# Designing a minibinder for a Eubacteriales phosphohydrolase

Target phosphohydrolase: MQSNEMIDQITWKMVDHDRGSAKRIQHFLKVHRFAQLIGRGEGLDAHTQLVLECAALVHDIAIGPCKAKYGRCTGTLQEQEGPAYARDLLAEFQLPQADVDRIGYLVAHHHSYDNIQGMDYQILVEADFLVNFHEDKMEKETVQETMNRIFRTETGKRLCRTMFDLDQ

Starting binder: DRDRRDRRDEEEEERELMKKILELMREILLFMRRIDKLIEELARETNSEDLKKLYRVFSEFLDAFFYIFLRFRRDFRDDIQ

The predicted pose of the binder on its target:
Amino acid sequence: MQSNEMIDQITWKMVDHDRGSAKRIQHFLKVHRFAQLIGRGEGLDAHTQLVLECAALVHDIAIGPCKAKYGRCTGTLQEQEGPAYARDLLAEFQLPQADVDRIGYLVAHHHSYDNIQGMDYQILVEADFLVNFHEDKMEKETVQETMNRIFRTETGKRLCRTMFDLDQ
Amino acid sequence: DRDRRDRRDEEEEERELMKKILELMREILLFMRRIDKLIEELARETNSEDLKKLYRVFSEFLDAFFYIFLRFRRDFRDDIQ
């Protein structure tokens, strides 16, 4: 199966998974496109690019199920249950177990910023911030400081400066 | 049924408290960044080893505080949407 075909199929499974939440569906579509663009701009190898794009699509997979099951979705619940939801969704795609494990790790930790390791993790965090900066109407000063402290890729920084009209 | 209403009321009170906490953390971060810049400038002007140590410790604390702020903000957004 070609990587683009796999990404499209995972995307449709996530659309069905988040049925009824246009906001969540739009969010992961935007995060995926930014992650894809940044990953290509940074010249990732094909394997890392695929892991990144899969992770971007599924990163918020626990929100819907946790709200249905518990009435809320805390960060702890996402860490504890997200990897299993991602593994179950990805099971039919014949990905190596190490890649499924890595995607699950990214799902659990994509909101932890103090020890980002690996370009897949780094770019996922940057893409998620680019979307959240706008959706949450974050103040320009906070956007600037977040880019200065968290962003590491030239492509992600270029997008951030352009989108939010930053001088530096 | 009353227990479900009480739980919902407690969850709403928790969310309002978290909003206040996040607003205060943002204000604290603004002050911490100003302090961080001033310590750095004074350490550089005086070449004081004590001020260089203070700058390093303060900057590390500021980084940790900022990362926790961003995490709490992200978690809160997911919880309320």
């Amino acid at each position: 199966m070609q990587s683009n075909e796999m990404i499209d199929q995972i995307t449709w499974k996530m659309v069905d998974h988040d049925r009824g939440s246009a906001k969540r569906i739009q969010h992961f579509l935007k995060v995926h496109r930014f992650a894809q663009l940044i990953g290509r701009g940074e010249g990732l190898d094909a394997h890392t690019q695929l892991v990144l794009e899969c992770a971007a699509l599924v990163h918020d997979i626990a929100i819907g199920p946790c709200k249905a099951k518990y009435g809320r979705c805390t960060g702890t619940l996402q860490e504890q249950e997200g990897p299993a939801y991602a593994r179950d969704l990805l099971a039919e795609f014949q990905l190596p177990q190490a890649d499924v494990d890595r995607i699950g790790y990214l799902v659990a930790h994509h909101h932890s910023y103090d020890n980002i390791q690996g370009m897949d993790y780094q770019i996922l965090v940057e893409a998620d911030f680019l979307v959240n900066f706008h959706e949450d109407k974050m103040e320009k000063e906070t956007v600037q400081e977040t880019m200065n402290r968290i962003f590491r890729t030239e492509t992600g920084k270029r997008l951030c400066r352009t989108m939010f009209d930053l001088d530096q | 049924d009353r227990d479900r209403r009480d739980r919902r009321d407690e969850e709403e009170e928790e969310r309002e408290l978290m909003k206040k906490i996040l607003e205060l953390m943002r204000e604290i971060l603004l002050f911490m960044r100003r302090i961080d810049k001033l310590i750095e400038e004074l350490a550089r002007e005086t070449n004081s080893e004590d001020l260089k140590k203070l700058y390093r410790v303060f900057s590390e604390f500021l980084d940790a505080f900022f990362y926790i702020f961003l995490r709490f903000r992200r978690d809160f957004r997911d919880d309320i949407q």

All structures and outcomes here are computed predictions and may not reflect real binding.

## The second helix and its surroundings

The first step changes binder tyrosine 67, which rests on target Tyr113, Asp114 and Ile150, to valine. Is predicted binding enhanced? No, it is essentially unaltered, and the starting design remains the incumbent. Valine loses only Ile150, suggesting that the ring is dispensable.

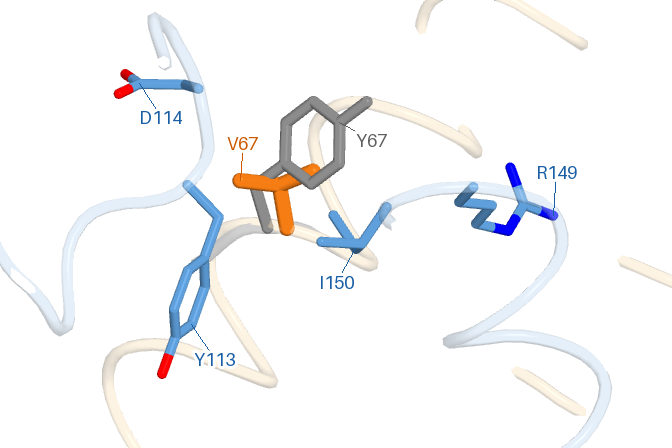
Tyrosine 67 to valine near target Tyr113 and Ile150, with the old side chain gray, the new orange and target residues blue. Each close-up shows one of several predicted models, with close polar atoms joined by dashes; some don't hold up in repeat predictions, and the text doesn't count them.

Four binder mutations follow: leucine 30 to isoleucine, leucine 62 to tryptophan, and arginines 71 and 77 to tyrosine. Leu30 grazes target Glu141, Leu62 meets Arg149, Arg71 pairs with Glu79, and Arg77 with Glu135 and Asp136. Is modelled binding tighter or looser? Far looser. No reliable pose emerges; removing salt bridges may contribute, but no single mutation can be blamed.

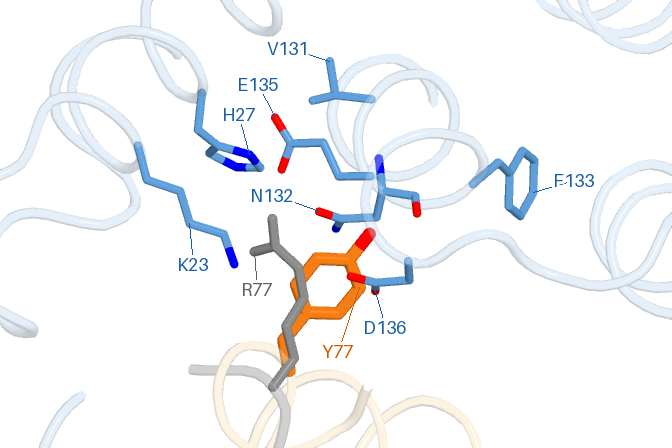
Arginine 77 to tyrosine, overlaid on the earlier pose, near target Glu135 and Asp136.

Next, binder glutamate 14, paired with target Arg72, goes to proline, and leucine 70, against target Tyr113 and Phe129, to methionine. True or false: this costs binding? True, a large loss is predicted. Methionine additionally reaches target Met138 and Thr142, but the Arg72 pairing disappears. Proline may distort the first helix, though neither mutation is tested alone.

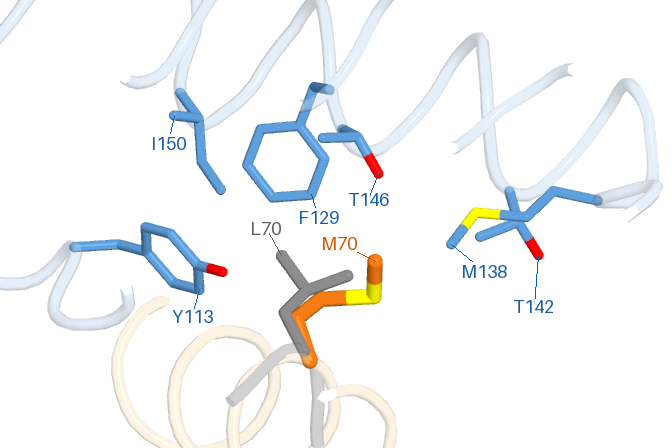
Leucine 70 to methionine among target Tyr113, Phe129, Met138 and Thr142.

This step changes binder phenylalanine 66 to asparagine, tyrosine 67 to glutamine, arginine 71 to asparagine and arginine 77 to glycine. Phe66 lies on target Glu145, Thr146 and Arg149, Tyr67 on Tyr113, and the arginines pair with target glutamates. Would this improve on the incumbent? No, it is a major predicted setback. The binder's placement becomes uncertain, plausibly because packing and charge pairing are removed together.

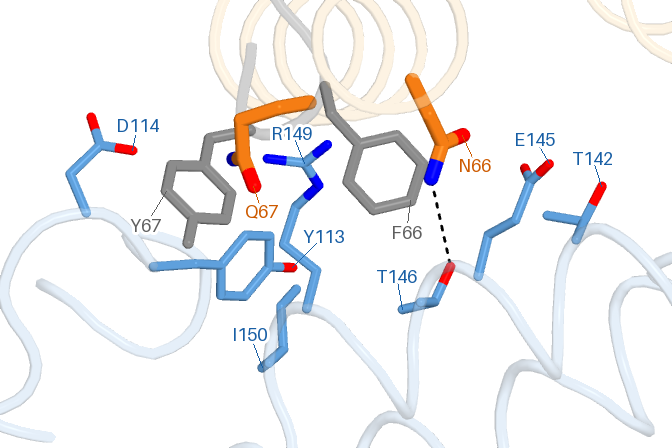
Tyrosine 67 to glutamine and phenylalanine 66 to asparagine near target Tyr113, Thr146 and Arg149.

Binder aspartate 63 forms a salt bridge with target Arg149. What is expected from aspartate 63 to proline? Binding is likely impaired. Proline touches Arg149 but cannot balance its charge, and may strain the helix; binder Arg71 also loses target Glu79 and Ser112.

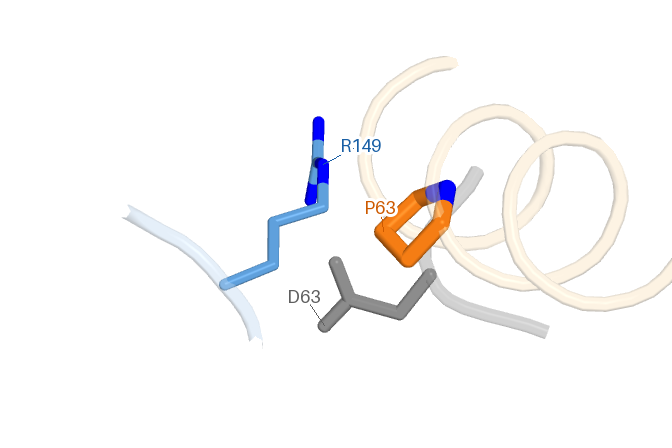
Aspartate 63 to proline beside target Arg149.

Now binder tyrosine 67, on target Tyr113, Asp114 and Ile150, goes to lysine. Does affinity rise or fall? It is predicted to rise, giving a new incumbent. Lysine's long hydrocarbon stem keeps Tyr113 and Ile150, and binder Arg73 gains a salt bridge to target Asp136. Yet lysine also approaches the like-charged target Arg152, so the contacts explain the gain only partly.

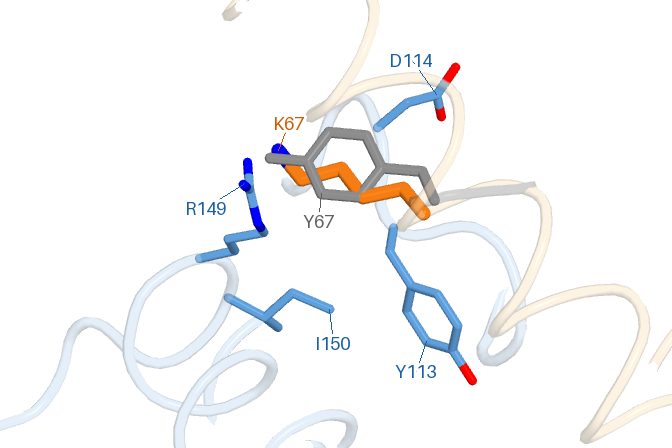
Tyrosine 67 to lysine near target Tyr113, Asp114 and Ile150.

## The charged end of the second helix and the Arg72 loop

The next step changes binder arginine 71 to methionine, arginine 74 to proline, aspartate 75 to serine and isoleucine 80 to tyrosine. Arg71 pairs with target Glu79, Arg74 with Asp60 and Asp128; Asp75 hydrogen-bonds to His111, and Ile80 brushes the target's Lys67. Is predicted binding enhanced? No, it is greatly diminished. Tyr80 reaches target Ile63 and Cys73, but those salt bridges and the His111 hydrogen bond vanish, probably outweighing the new contacts.

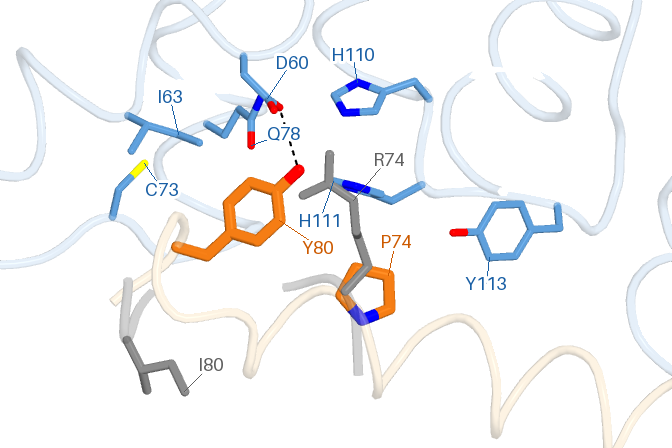
Arginine 74 to proline and isoleucine 80 to tyrosine near target Asp60, Ile63, Cys73 and His111.

Binder aspartate 79 pairs with target Arg72 and hydrogen-bonds to the target's Lys67 and Cys73. Does aspartate 79 to threonine bind more tightly or more loosely? More loosely, in the model. Threonine still touches Arg72 and bonds to the Cys73 backbone, but the salt bridge goes, as does binder Glu14's. Negative charge appears to matter here.

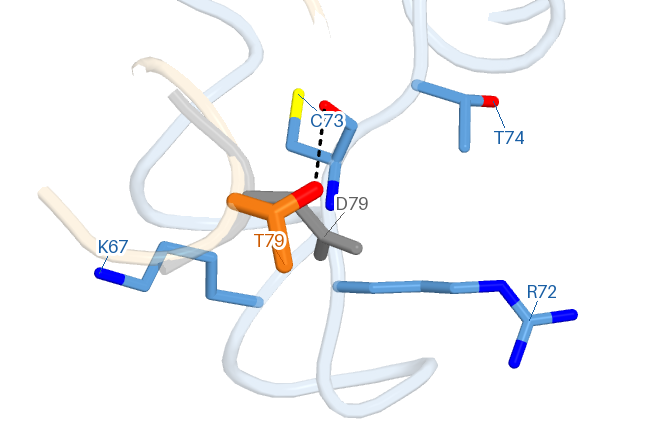
Aspartate 79 to threonine beside target Lys67, Arg72 and Cys73.

Another step combines binder leucine 30 to isoleucine, lysine 67 to phenylalanine, arginine 71 to glutamate and arginine 73 to methionine. Leu30 grazes target Glu141, Lys67 lies on Tyr113 and Ile150, Arg71 pairs with Glu79, and Arg73 with Asp136. True or false: binding suffers? True, the computed loss is large. Phe67 keeps the packing, but both salt bridges go and Glu71 finds no steady partner. Reversing charge near target Glu79 is one plausible cause.

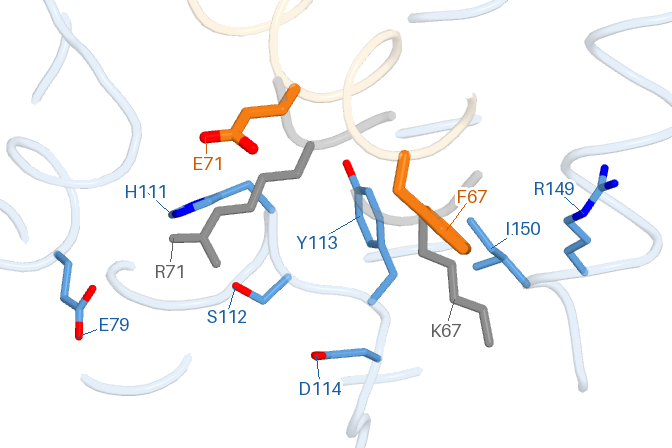
Lysine 67 to phenylalanine and arginine 71 to glutamate near target Glu79, His111 and Tyr113.

Binder arginine 77 bonds to target Asn132, Glu135 and Asp136, close to the positive Lys23. Would arginine 77 to lysine improve matters? No, it is predicted to be a lateral change, and the incumbent stays. Lysine keeps those bonds, so either positive side chain seems to serve.

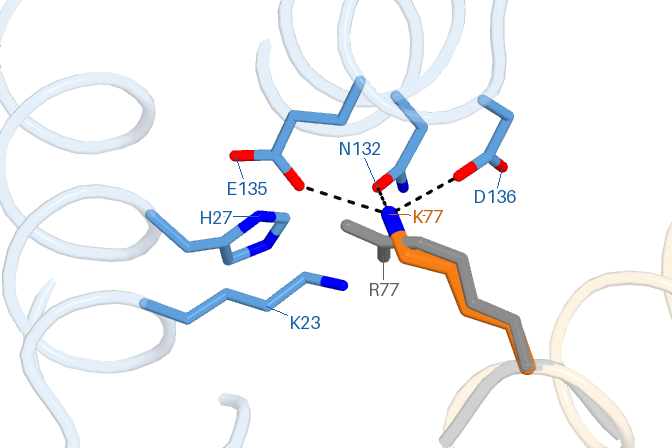
Arginine 77 to lysine near target Asn132, Glu135 and Asp136.

Arginine 77 to lysine, at that same acidic patch, now joins binder glutamate 11 to isoleucine; Glu11 has no stable target contact. What outcome is expected? Binding is likely improved, and both mutations enter the incumbent. Ile11 leans on target Arg72. Since Lys77 alone is neutral, this new packing probably supplies the gain.

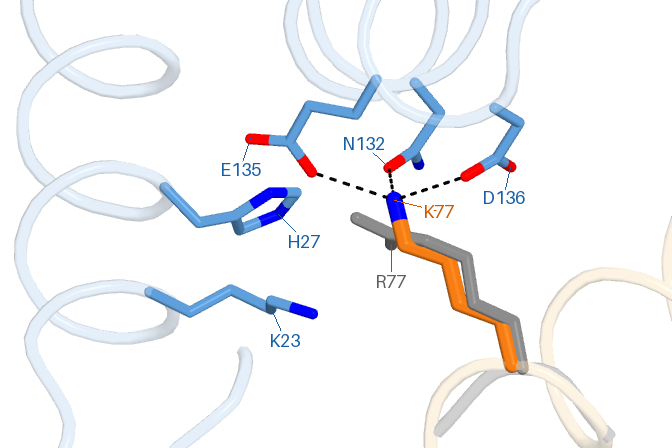
Arginine 77 to lysine beside target Lys23, Asn132, Glu135 and Asp136.

Binder arginine 73 touches target Met138 and pairs with Asp136. Does arginine 73 to tryptophan gain or lose affinity? It loses predicted affinity. The ring hydrogen-bonds to Asp136 and spreads over target Phe129, Asn132, Phe133 and Met138, but the salt bridge goes, along with binder Arg33's to target Glu145. In this setting, broader packing apparently fails to compensate.

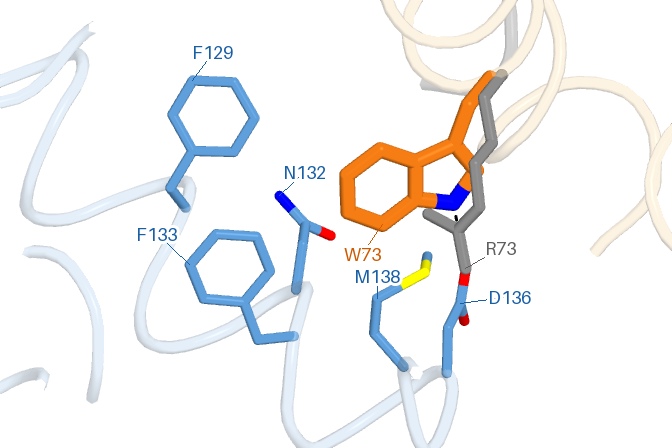
Arginine 73 to tryptophan among target Phe129, Phe133, Asp136 and Met138.

Next come binder aspartate 63 to glutamate, arginine 74 and aspartate 79 to tyrosine, and glutamine 81 to glycine. Asp63 pairs with target Arg149, Arg74 with Asp60 and Asp128, and Asp79 with Arg72; Gln81's backbone bonds to the target's Lys67. Is predicted binding enhanced? No, it falls sharply. Glu63 keeps its salt bridge and Gly81 bonds to target Lys23. The tyrosines offer hydrogen bonds and packing, which may be poor substitutes for charge.

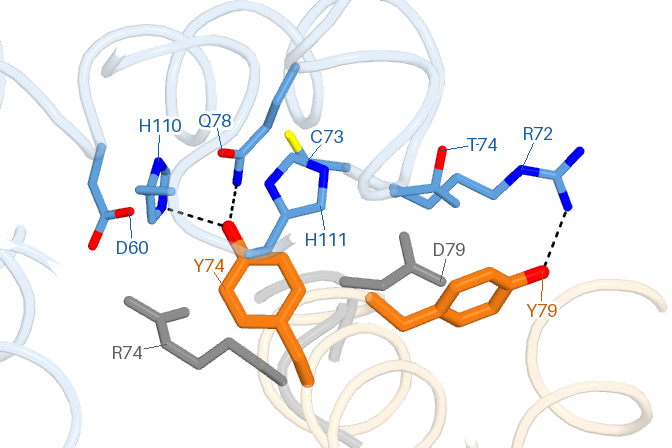
Arginine 74 and aspartate 79 to tyrosine near target Asp60, Arg72, Gln78 and His110.

## The two helices, from Arg72 to Arg149

This step changes binder leucine 29 to valine, leucine 62 to phenylalanine, phenylalanine 66 to leucine and arginine 73 to tryptophan. Leu29 has no steady contact, Leu62 skims target Arg149, Phe66 covers Glu145, Thr146 and Arg149, and Arg73 meets Asp136 and Met138. Is modelled binding tighter or looser? Tighter, and all four are carried forward. Val29 reaches target Thr142, Phe62 covers Glu145 and Arg149, Leu66 keeps Glu145, and Trp73 bonds to Asp136 beside Met138. Because Trp73 alone is unfavorable, the gain probably depends on the accompanying repacking.

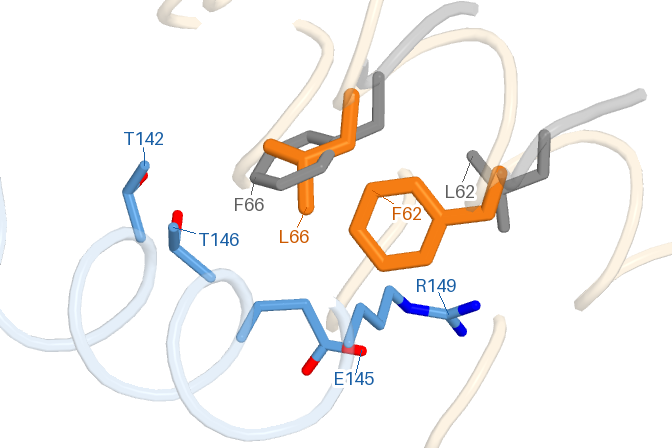
Phenylalanine 66 to leucine and leucine 62 to phenylalanine near target Glu145, Thr146 and Arg149.

Binder isoleucine 11 rests against target Arg72. True or false: isoleucine 11 to valine costs binding? False; predicted binding is retained, and the incumbent keeps isoleucine. Valine makes the same contact, suggesting that either branched hydrophobic residue suffices.

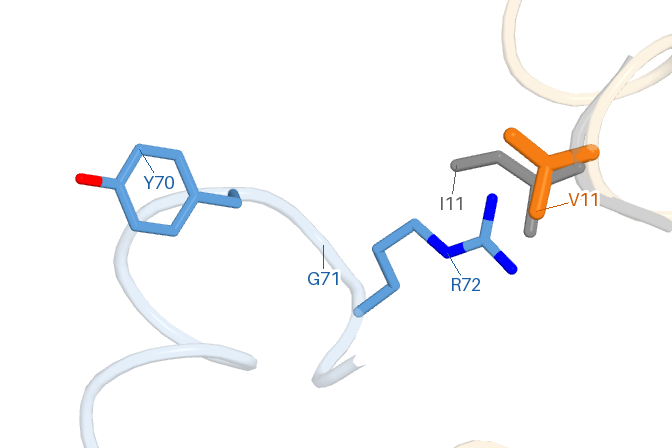
Isoleucine 11 to valine beside target Arg72.

Binder arginine 33 touches target Glu141 and pairs with Glu145, which binder leucine 66 also touches. Would arginine 33 to phenylalanine with leucine 66 to alanine be an improvement? No, a setback is predicted. Phe33 lies on Glu145 without a salt bridge, Ala66 touches target Arg149 instead, and binder Arg26 loses its hydrogen bonds to the target backbone. Lost charge, lost bulk or both may be responsible.

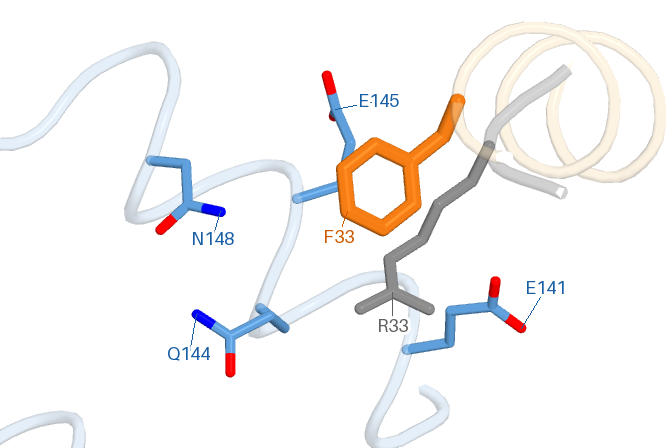
Arginine 33 to phenylalanine near target Glu141 and Glu145.

## What the target wants

The best design, predicted to bind far better than the start and with a confident pose, carries Ile11, Val29, Phe62, Leu66, Lys67, Trp73 and Lys77.

Final binder: DRDRRDRRDEIEEERELMKKILELMREIVLFMRRIDKLIEELARETNSEDLKKLYRVFSEFFDAFLKIFLRFWRDFKDDIQ

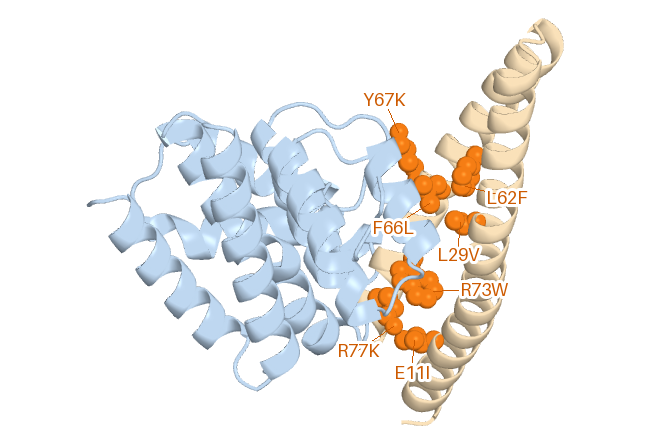
The final complex, with the target pale blue, the binder pale orange and side chains differing from the start as orange spheres.

The predictions favor acidic binder residues facing the target's arginines: Glu14 and Asp79 at Arg72, and Asp63 at Arg149. They also favor a branched hydrophobic residue at binder position 11, against Arg72.

Around target His111, Asn132 and Asp136, the favored binder keeps Arg71, Arg74, Asp75 and either arginine or lysine at 77, while its Arg26 and Arg33 pair with target Glu139 and Glu145. Evidence for most of these comes from grouped mutations or contacts alone.

Between these polar sites, the predictions favor binder Lys67 and Leu70 on target Tyr113, and Val29, Phe62 and Leu66 along the target helix from Thr142 to Arg149. Binder Trp73 is supported only alongside that trio. The predictions disfavor prolines within the helices and stripping several salt bridges at once, even when larger side chains add packing.